Q: The target is a nuclear transport factor 2 family protein from Rhodothermales: MRSLLLTLLLAGSLSAPALSQEVDWPEAAPEDVETLDGIMRAYYEVVSGAEGDPAEWERDKSLHIPEALVVITSARGDSVVFRPISISDWHANSGPVRARSFYEYEISREVRQHGSTVHVWSTYEWKSAPDGPVGGRGINSIEMVWDGSRYWITSWSFDGRGTPVPLEYMPQDIPGAWNGDR

The starting binder is a nanobody: QVQLQESGGGLVQAGGSLRLSCAASGRTDDIYAMGWFRQAPGKEREFVAAIDWSGGSTYDADSVKGRFAISRDNAKNTVYLQMNSLKPEDTAVYYCAASVEVSPSFPFLLFDYWGQGTQVTVSS

Here is the predicted structure of the unmutated complex.
């Protein structure tokens, strides 16, 4: 009885990220997080818009756990450079406005799910103007959990090197892809 | 590896002017953009201004627009922040920052390197 009470108190301090509940973290709009389609739409909408538009950092934070890890890969000559950064540091270390017009949208998706664990392999395109040519393609590898009420992004990464997307991950004939024809 | 060194901070009366400098050294040919952030005691660090390296485009926070101007030296490894019409609420540690990452799939500046900061104090 007493040792259980002490264990609960110490476990409370060691279960630590009850601290994530204590962090001032933005509340998500339900439509952004109650469905997989919702969170994937929000994920791409937060980076899309015209040059000079305010960044939607509060909305983007709300899609993620505070400790979410983002890994960006890029090229340096013939080498690949990795930069892991928390979602909090990502926003804190970024400018508050979009530096160039940019419209990113999903064109295909593969989902793996077991219970609360969800992985999305999301093929995207981007354009510099909504009705312009495709500027590039890639894949976001996105890890999520379902907590019983909503999805939470726990990590994601993408290849910033412009590696061609294999045909097996391109849409074959996917009507109503959410890419902006909605 | 980029090292950043700020200078030009100090004490100034409200309405006065100050110019901050930031000298970059190391692998400076990789710099894509440079900027300034500030942090007042007990507050989160906030963006002030940035200049991209290729086109010279500048971006200013609304709180400083019209009062602060970022520029770069033609000698190429130094950025300046000209601060005019200073107010007591501009009191902060000012940090120089540099971005060396370029990704066509990401439309925001991400700053990878940071200076140690220089104190600016605006007295009323």
């Amino acid at each position: 009885m007493r040792s259980l009470l002490l264990t609960l108190l110490l476990a409370g301090s060691l279960s630590a990220p009850a601290l994530s509940q204590e962090v001032d973290w933005p509340e998500a709009a339900p439509e952004d997080v109650e469905t997989l389609d919702g969170i994937m739409r929000a994920y791409y909408e937060v980076v899309s818009g015209a040059e000079g538009d305010p960044a939607e950092w509060e909305r983007d934070k709300s899609l993620h756990i505070p400790e979410a890890l983002v890994v960006i890969t890029s090229a340096r000559g013939d080498s690949v450079v990795f930069r892991p950064i928390s979602i909090s540091d990502w926003h804190a270390n970024s400018g508050p406005v979009r530096a160039r017009s940019f419209y990113e949208y999903e064109i295909s998706r593969e989902v793996r799910q077991h219970g609360s664990t969800v992985h999305v392999w999301s093929t995207y395109e981007w354009k510099s103007a909504p009705d312009g040519p495709v500027g590039g393609r890639g894949i976001n590898s996105i890890e999520m959990v379902w907590d019983g009420s909503r999805y939470w992004i726990t990590s994601w990464s993408f290849d910033g090197r412009g590696t061609p997307v294999p045909l097996e991950y391109m849409p074959q004939d996917i009507p109503g892809a959410w890419n902006g024809d909605r | 590896q980029v090292q950043l060194q700020e200078s030009g901070g100090g004490l100034v009366q409200a309405g006065g002017s100050l110019r901050l400098s930031c000298a970059a050294s190391g692998r400076t040919d990789d710099i894509y953009a440079m900027g300034w952030f500030r942090q007042a005691p007990g507050k989160e660090r906030e963006f002030v201004a940035a200049i991209d390296w290729s086109g010279g485009s500048t971006y200013d926070a609304d709180s400083v627009k019209g009062r602060f101007a970022i520029s770069r030296d033609n000698a190429k490894n130094t950025v300046y922040l000209q601060m005019n019409s200073l107010k007591p609420e501009d009191t902060a540690v000012y940090y120089c920052a540099a971005s060396v990452e370029v990704s066509p799939s990401f439309p925001f500046l991400l700053f990878d390197y940071w200076g140690q900061g220089t104190q600016v104090t605006v007295s009323s």

How does it sit on the target?

A: Mostly through CDR3, with residues numbered sequentially along each chain. Binder F106 rests on target W90, P107 on target R98 and F102, and F108 among target V47, A55, W57, V97 and R98. The loop's backbone hydrogen-bonds to target N93, G95, A99 and R100, while CDR2 and the framework add contacts alongside. The structures are computed, and every effect reflects how a prediction rates the interface, with nothing measured.

Q: With that as the baseline, what does Y59I do?

A: Binder Y59, in CDR2, lies against target V97 and A99 and hydrogen-bonds to the A99 backbone. The design is expected to be a weaker binder, so tyrosine stays. Isoleucine keeps only the target V97 contact, probably because it is shorter and has no hydroxyl.

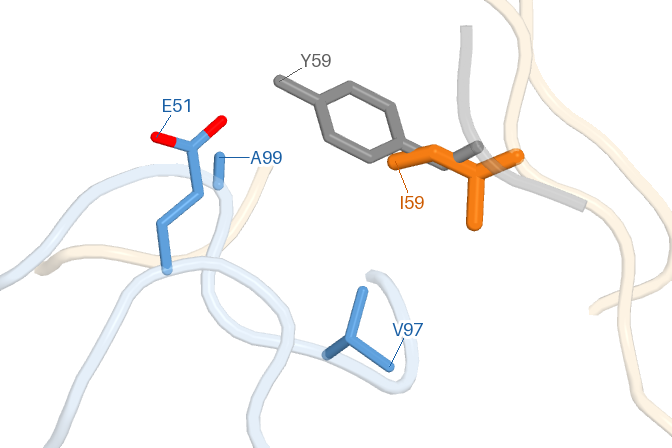
Y59I, with the old side chain in gray, the new one in orange, and target E51, V97 and A99 in blue. The close-ups each come from a single predicted structure, whose polar contacts are dashed; the text counts only contacts that most of the models share.

Q: What about A33T?

A: Binder A33, in CDR1, has no consistent contact with the target. A far weaker binder is expected, and alanine is kept. The nanobody can no longer be placed reliably, so contacts offer no explanation; a branched side chain here might disturb the neighbouring loops.

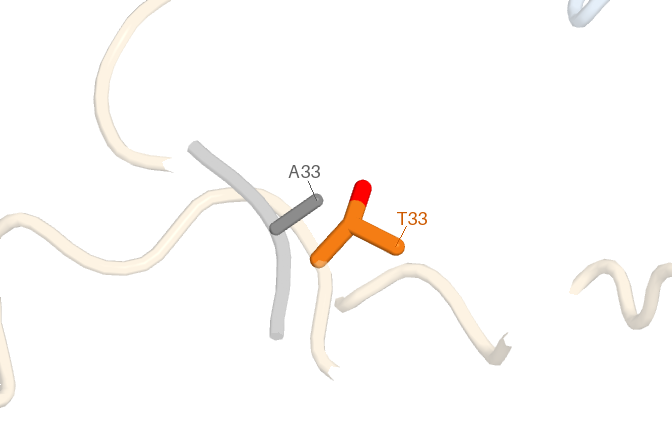
A33T, with no target residue near enough to draw.

Q: How does L110Y fare?

A: Binder L110, in CDR3, leans on target N93. This design is expected to be a stronger binder and becomes the baseline. Tyrosine meets target I85 and W90 as well as N93, although binder P107 loses touch with target R98. The broad ring likely covers hydrophobic surface that leucine leaves open.

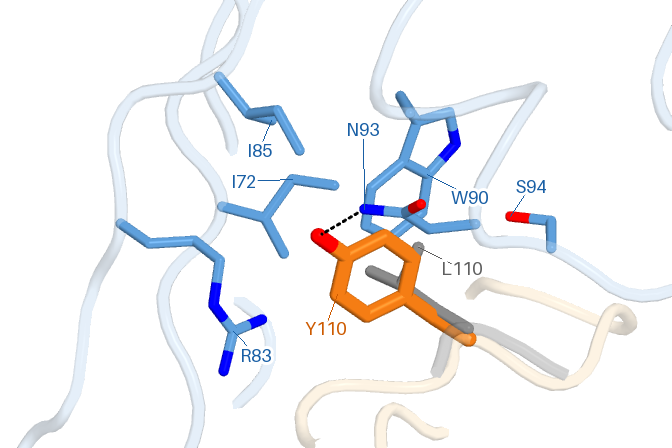
L110Y beside target I85, W90 and N93.

Q: And Y110P at the same position?

A: Binder Y110 spans target I85, W90 and N93. With proline, the nanobody is expected to be a much weaker binder, so Y110 remains. No dependable binding arrangement emerges. Proline removes the aromatic ring and restricts the backbone, either of which could unsettle CDR3.

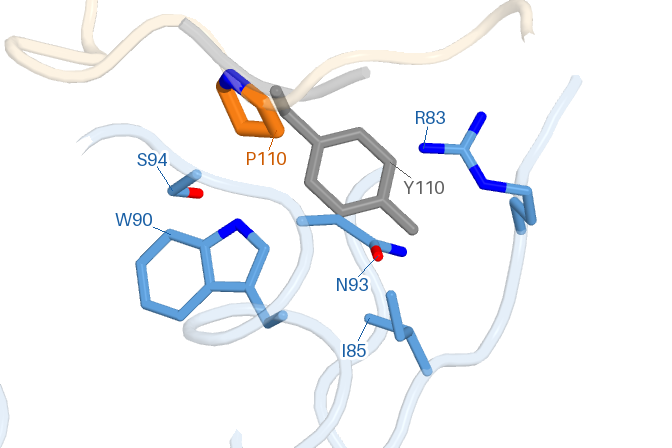
Y110P near target I85, W90 and N93.

Q: What happens with F106R?

A: In CDR3, binder F106 contacts target W90, and its backbone hydrogen-bonds to target R100. The expectation is a weaker binder, leaving the baseline as it is. Arginine keeps the backbone bond but trades target W90 for I72 and F158. These nonpolar neighbours probably suit a phenyl ring better than a charge.

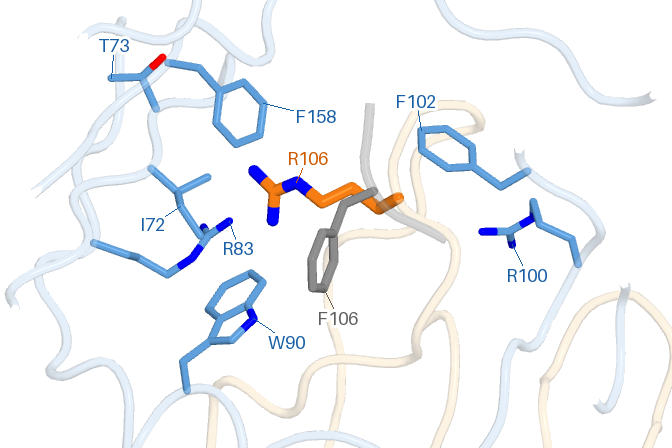
F106R among target I72, W90, R100 and F158.

Q: What does V102L change?

A: Binder V102, in CDR3, just grazes target G160. The design is expected to be about as strong a binder as the baseline, and valine stays. Leucine only brushes target R100, while binder P107 regains target R98. Neither side chain seems engaged enough to matter much.

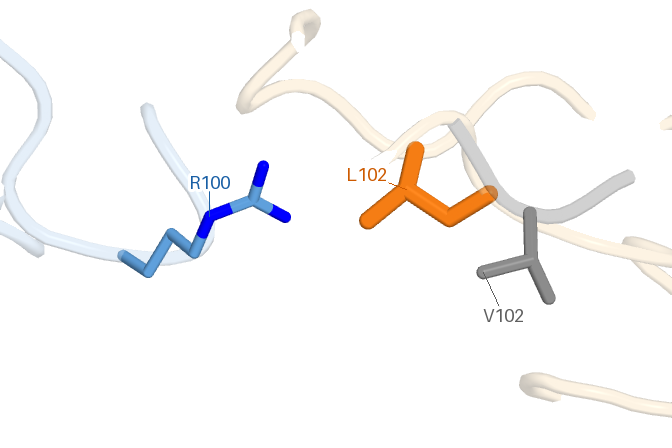
V102L next to target R100.

Q: And its neighbour, with S103N?

A: Binder S103 makes only glancing contact with target R100, F158 and G160. Asparagine is expected to give a stronger binder, so it joins Y110 in the baseline. It settles against target F158, and contacts form between binder Y59 and target V97 and between binder P107 and target R98. The larger side chain may fill a gap and help seat the loop.

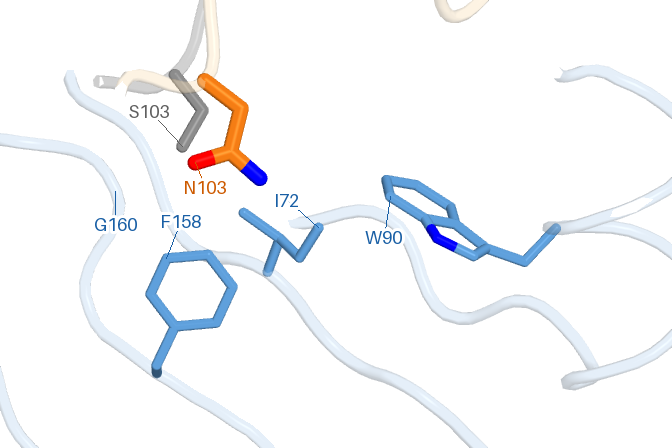
S103N with target I72, W90, F158 and G160.

Q: How about P107I?

A: Binder P107, in CDR3, touches target V47, R98 and F102 and shares a backbone hydrogen bond with target A99. The result is expected to be a far weaker binder and is set aside. Isoleucine contacts target V47, R100 and F102, but the backbone bond goes. So do the hydrogen bonds from binder Y59 to target A99 and binder S105 to target Y124, suggesting that proline shapes the loop.

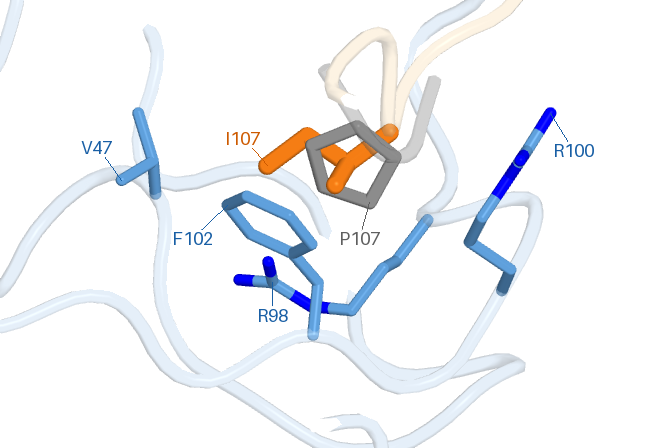
P107I amid target V47, R98, R100 and F102.

Q: What comes of Y110V?

A: In this baseline, binder Y110 lies on target W90 and N93. Valine is expected to make a much weaker binder, so tyrosine is retained. It merely skims target W90, N93 and S94, and binder F106 loses target W57. Valine is probably too short to cover this patch.

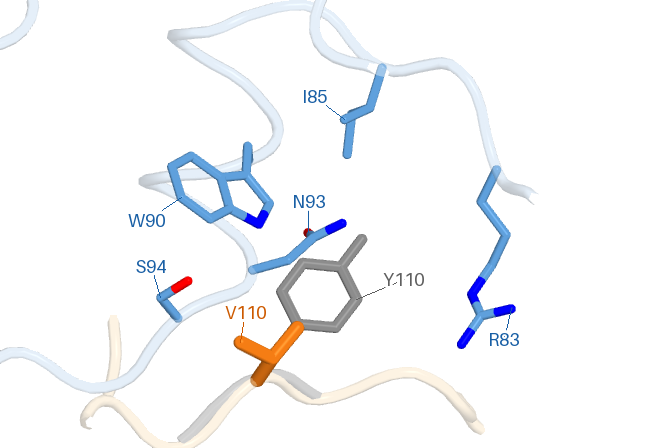
Y110V alongside target W90, N93 and S94.

Q: What is the effect of L109E?

A: Binder L109, in CDR3, touches target A99 and pairs its backbone with that of target G95. A weaker binder is expected, and leucine stays. Glutamate keeps the backbone bond, but both it and binder Y59 lose target A99, although binder E101 gains a hydrogen bond to target S74. A carboxylate likely makes a poor partner for alanine's methyl group.

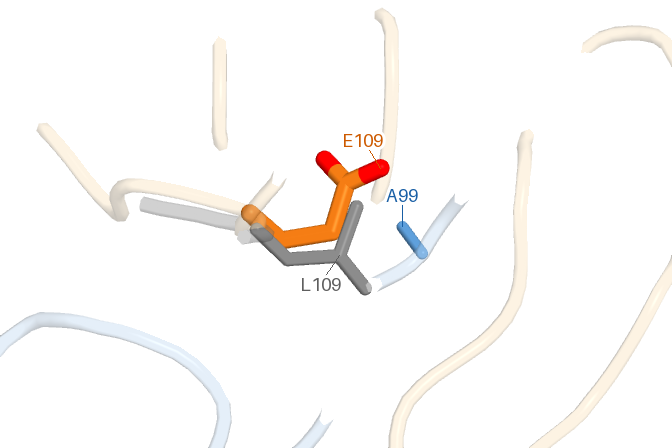
L109E beside target A99.

Q: And E101R?

A: Binder E101, in CDR3, forms a salt bridge with target R83. Reversing the charge is expected to yield a far weaker binder, so glutamate remains. Arginine finds no lasting partner, binder N103 loses target F158, and binder S105 shifts from target Y124 to W126. Repulsion from the target's arginines may displace this stretch of the loop.

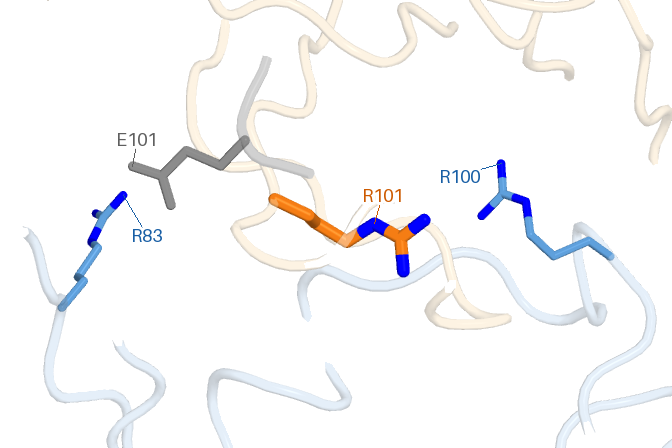
E101R with target R83 and R100.

Q: What does S57R do?

A: Binder S57, in CDR2, scarcely reaches target E51. This design is expected to be a stronger binder, and R57 is carried forward with N103 and Y110. Arginine lies along target E51, forms a salt bridge with it, and takes over binder Y59's hydrogen bond to the target A99 backbone. A long, positive side chain plausibly suits this acidic spot.

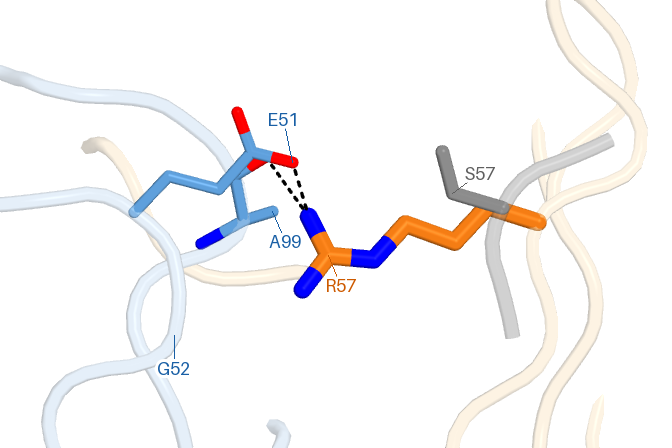
S57R near target E51, G52 and A99.

Q: How does L109I compare with that baseline?

A: Binder L109 still has its contact with target A99 and its backbone bond to target G95. The replacement is expected to make a weaker binder and is dropped. Isoleucine holds the bond but loses target A99, as glutamate does. Being hydrophobic is apparently not enough without leucine's shape.

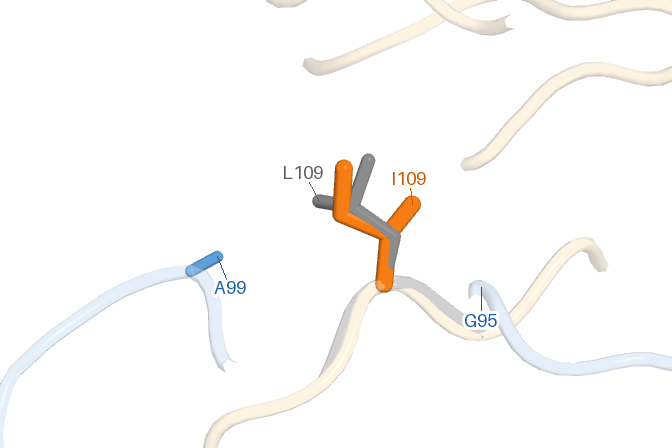
L109I next to target G95 and A99.

Q: What about P107A?

A: Binder P107 sits against target R98 and F102, with its backbone bonded to target A99. Here a much weaker binder is expected, so proline stays. Alanine keeps target F102 and bonds to the backbones of target A99 and R100, yet binder R57, P104 and S105 lose their hydrogen bonds to target A99, R100 and Y124, respectively. Together with P107I, this points to proline's rigidity as the likely requirement.

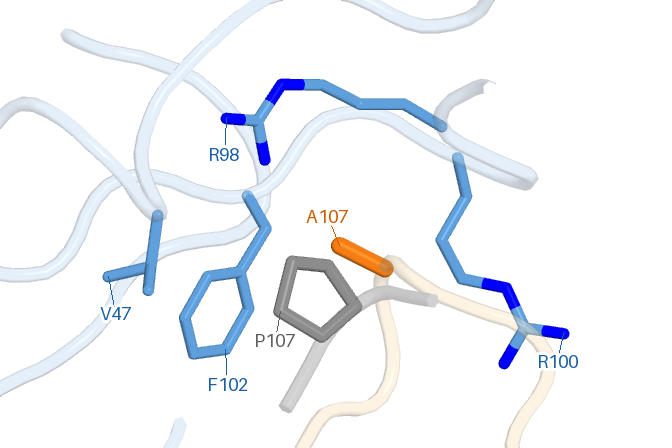
P107A among target V47, R98, R100 and F102.

Q: And F108W?

A: Binder F108, in CDR3, nestles among target V47, A55, W57, V97 and R98. With tryptophan, the design is expected to be a far weaker binder, and the baseline stands. Of those contacts only V47 survives, and binder F106 moves from target W57 and S94 toward I72 and W156. The pocket seems too tight for the larger ring.

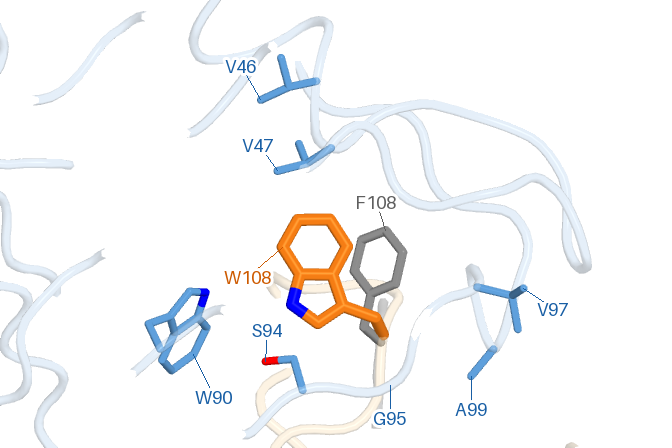
F108W with target V46, V47, W90 and V97.

Q: What happens with R57K?

A: Binder R57 lies against target E51 in a salt bridge and hydrogen-bonds to the target A99 backbone. Lysine is expected to give a binder of similar strength, so arginine stays. Only the salt bridge persists, which suggests that the charge pairing is what counts here.

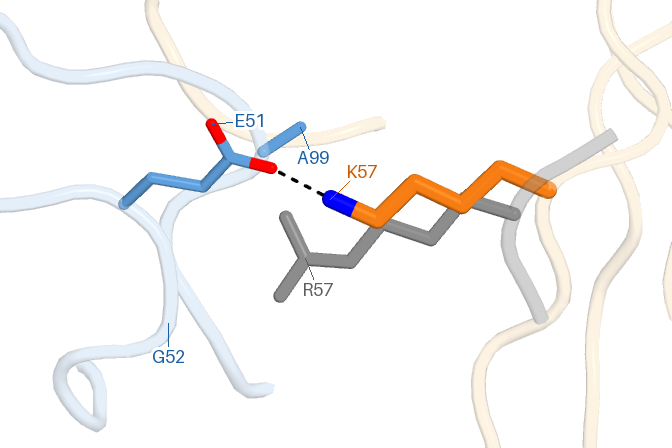
R57K beside target E51, G52 and A99.

Q: How does Y110M turn out?

A: Binder Y110 covers target W90 and N93. The design is expected to be a much weaker binder and is not adopted. Methionine keeps only target W90, and binder F106 loses target S94. A flexible chain apparently cannot stand in for the flat ring.

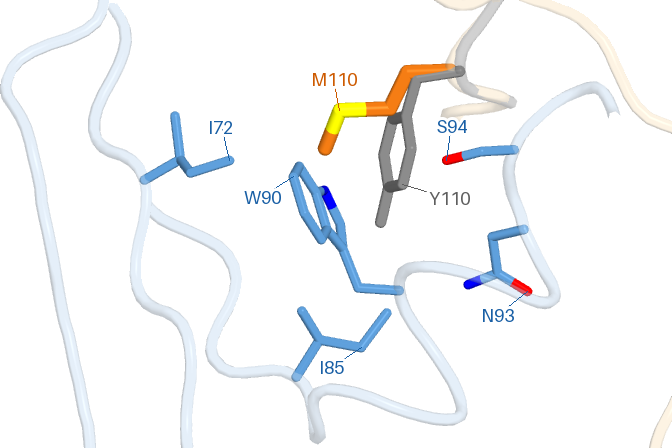
Y110M near target W90, N93 and S94.

Q: What does F111W do?

A: Binder F111, in CDR3, meets target N93 through a hydrogen bond between their backbones. A far weaker binder is expected, so phenylalanine is kept. That bond survives, and binder Y110 gains target R83 and I85. However, binder R45 and R57 lose their hydrogen bonds to target N93 and A99, respectively, and binder F106 leaves target W57. The added bulk may alter how CDR3 folds against the framework.

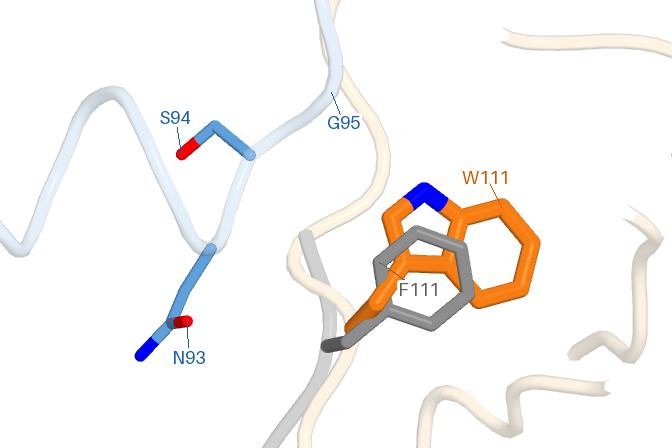
F111W alongside target N93, S94 and G95.

Q: Which design comes out best overall?

A: S57R+S103N+L110Y, which has a confidently predicted interface and is expected to be a far stronger binder than the start. Its sequence is: QVQLQESGGGLVQAGGSLRLSCAASGRTDDIYAMGWFRQAPGKEREFVAAIDWSGGRTYDADSVKGRFAISRDNAKNTVYLQMNSLKPEDTAVYYCAASVEVNPSFPFLYFDYWGQGTQVTVSS

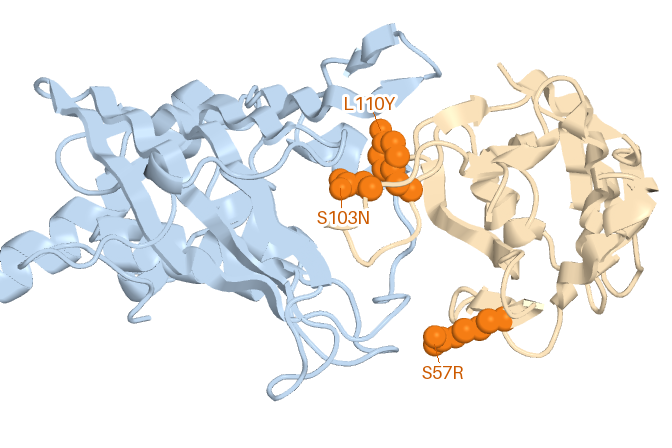
The whole final complex, with the target in pale blue, the binder in pale orange, and the side chains of S57R+S103N+L110Y as orange spheres.

Q: So what does this target want from a binder?

A: The predictions favor a closely fitted, largely hydrophobic CDR3 whose backbone pairs with target N93, G95 and A99. Binder F106 and Y110 supply aromatic rings around target W90, F108 fills the pocket by target V47 and W57, and P107 probably holds the loop in shape. Binder L109 and Y59 cover target A99, while binder N103 reaches target F158. Around this core, they favor complementary charges: arginine or lysine at binder position 57 for target E51, and glutamate at 101, which pairs with target R83 or, in the final design, R76.

On the binder, the predictions argue against enlarging A33, F108 or F111, replacing P107, swapping L109 for isoleucine or glutamate, putting arginine at 101 or 106, and trading the tyrosine at 59 or 110 for a nonaromatic side chain.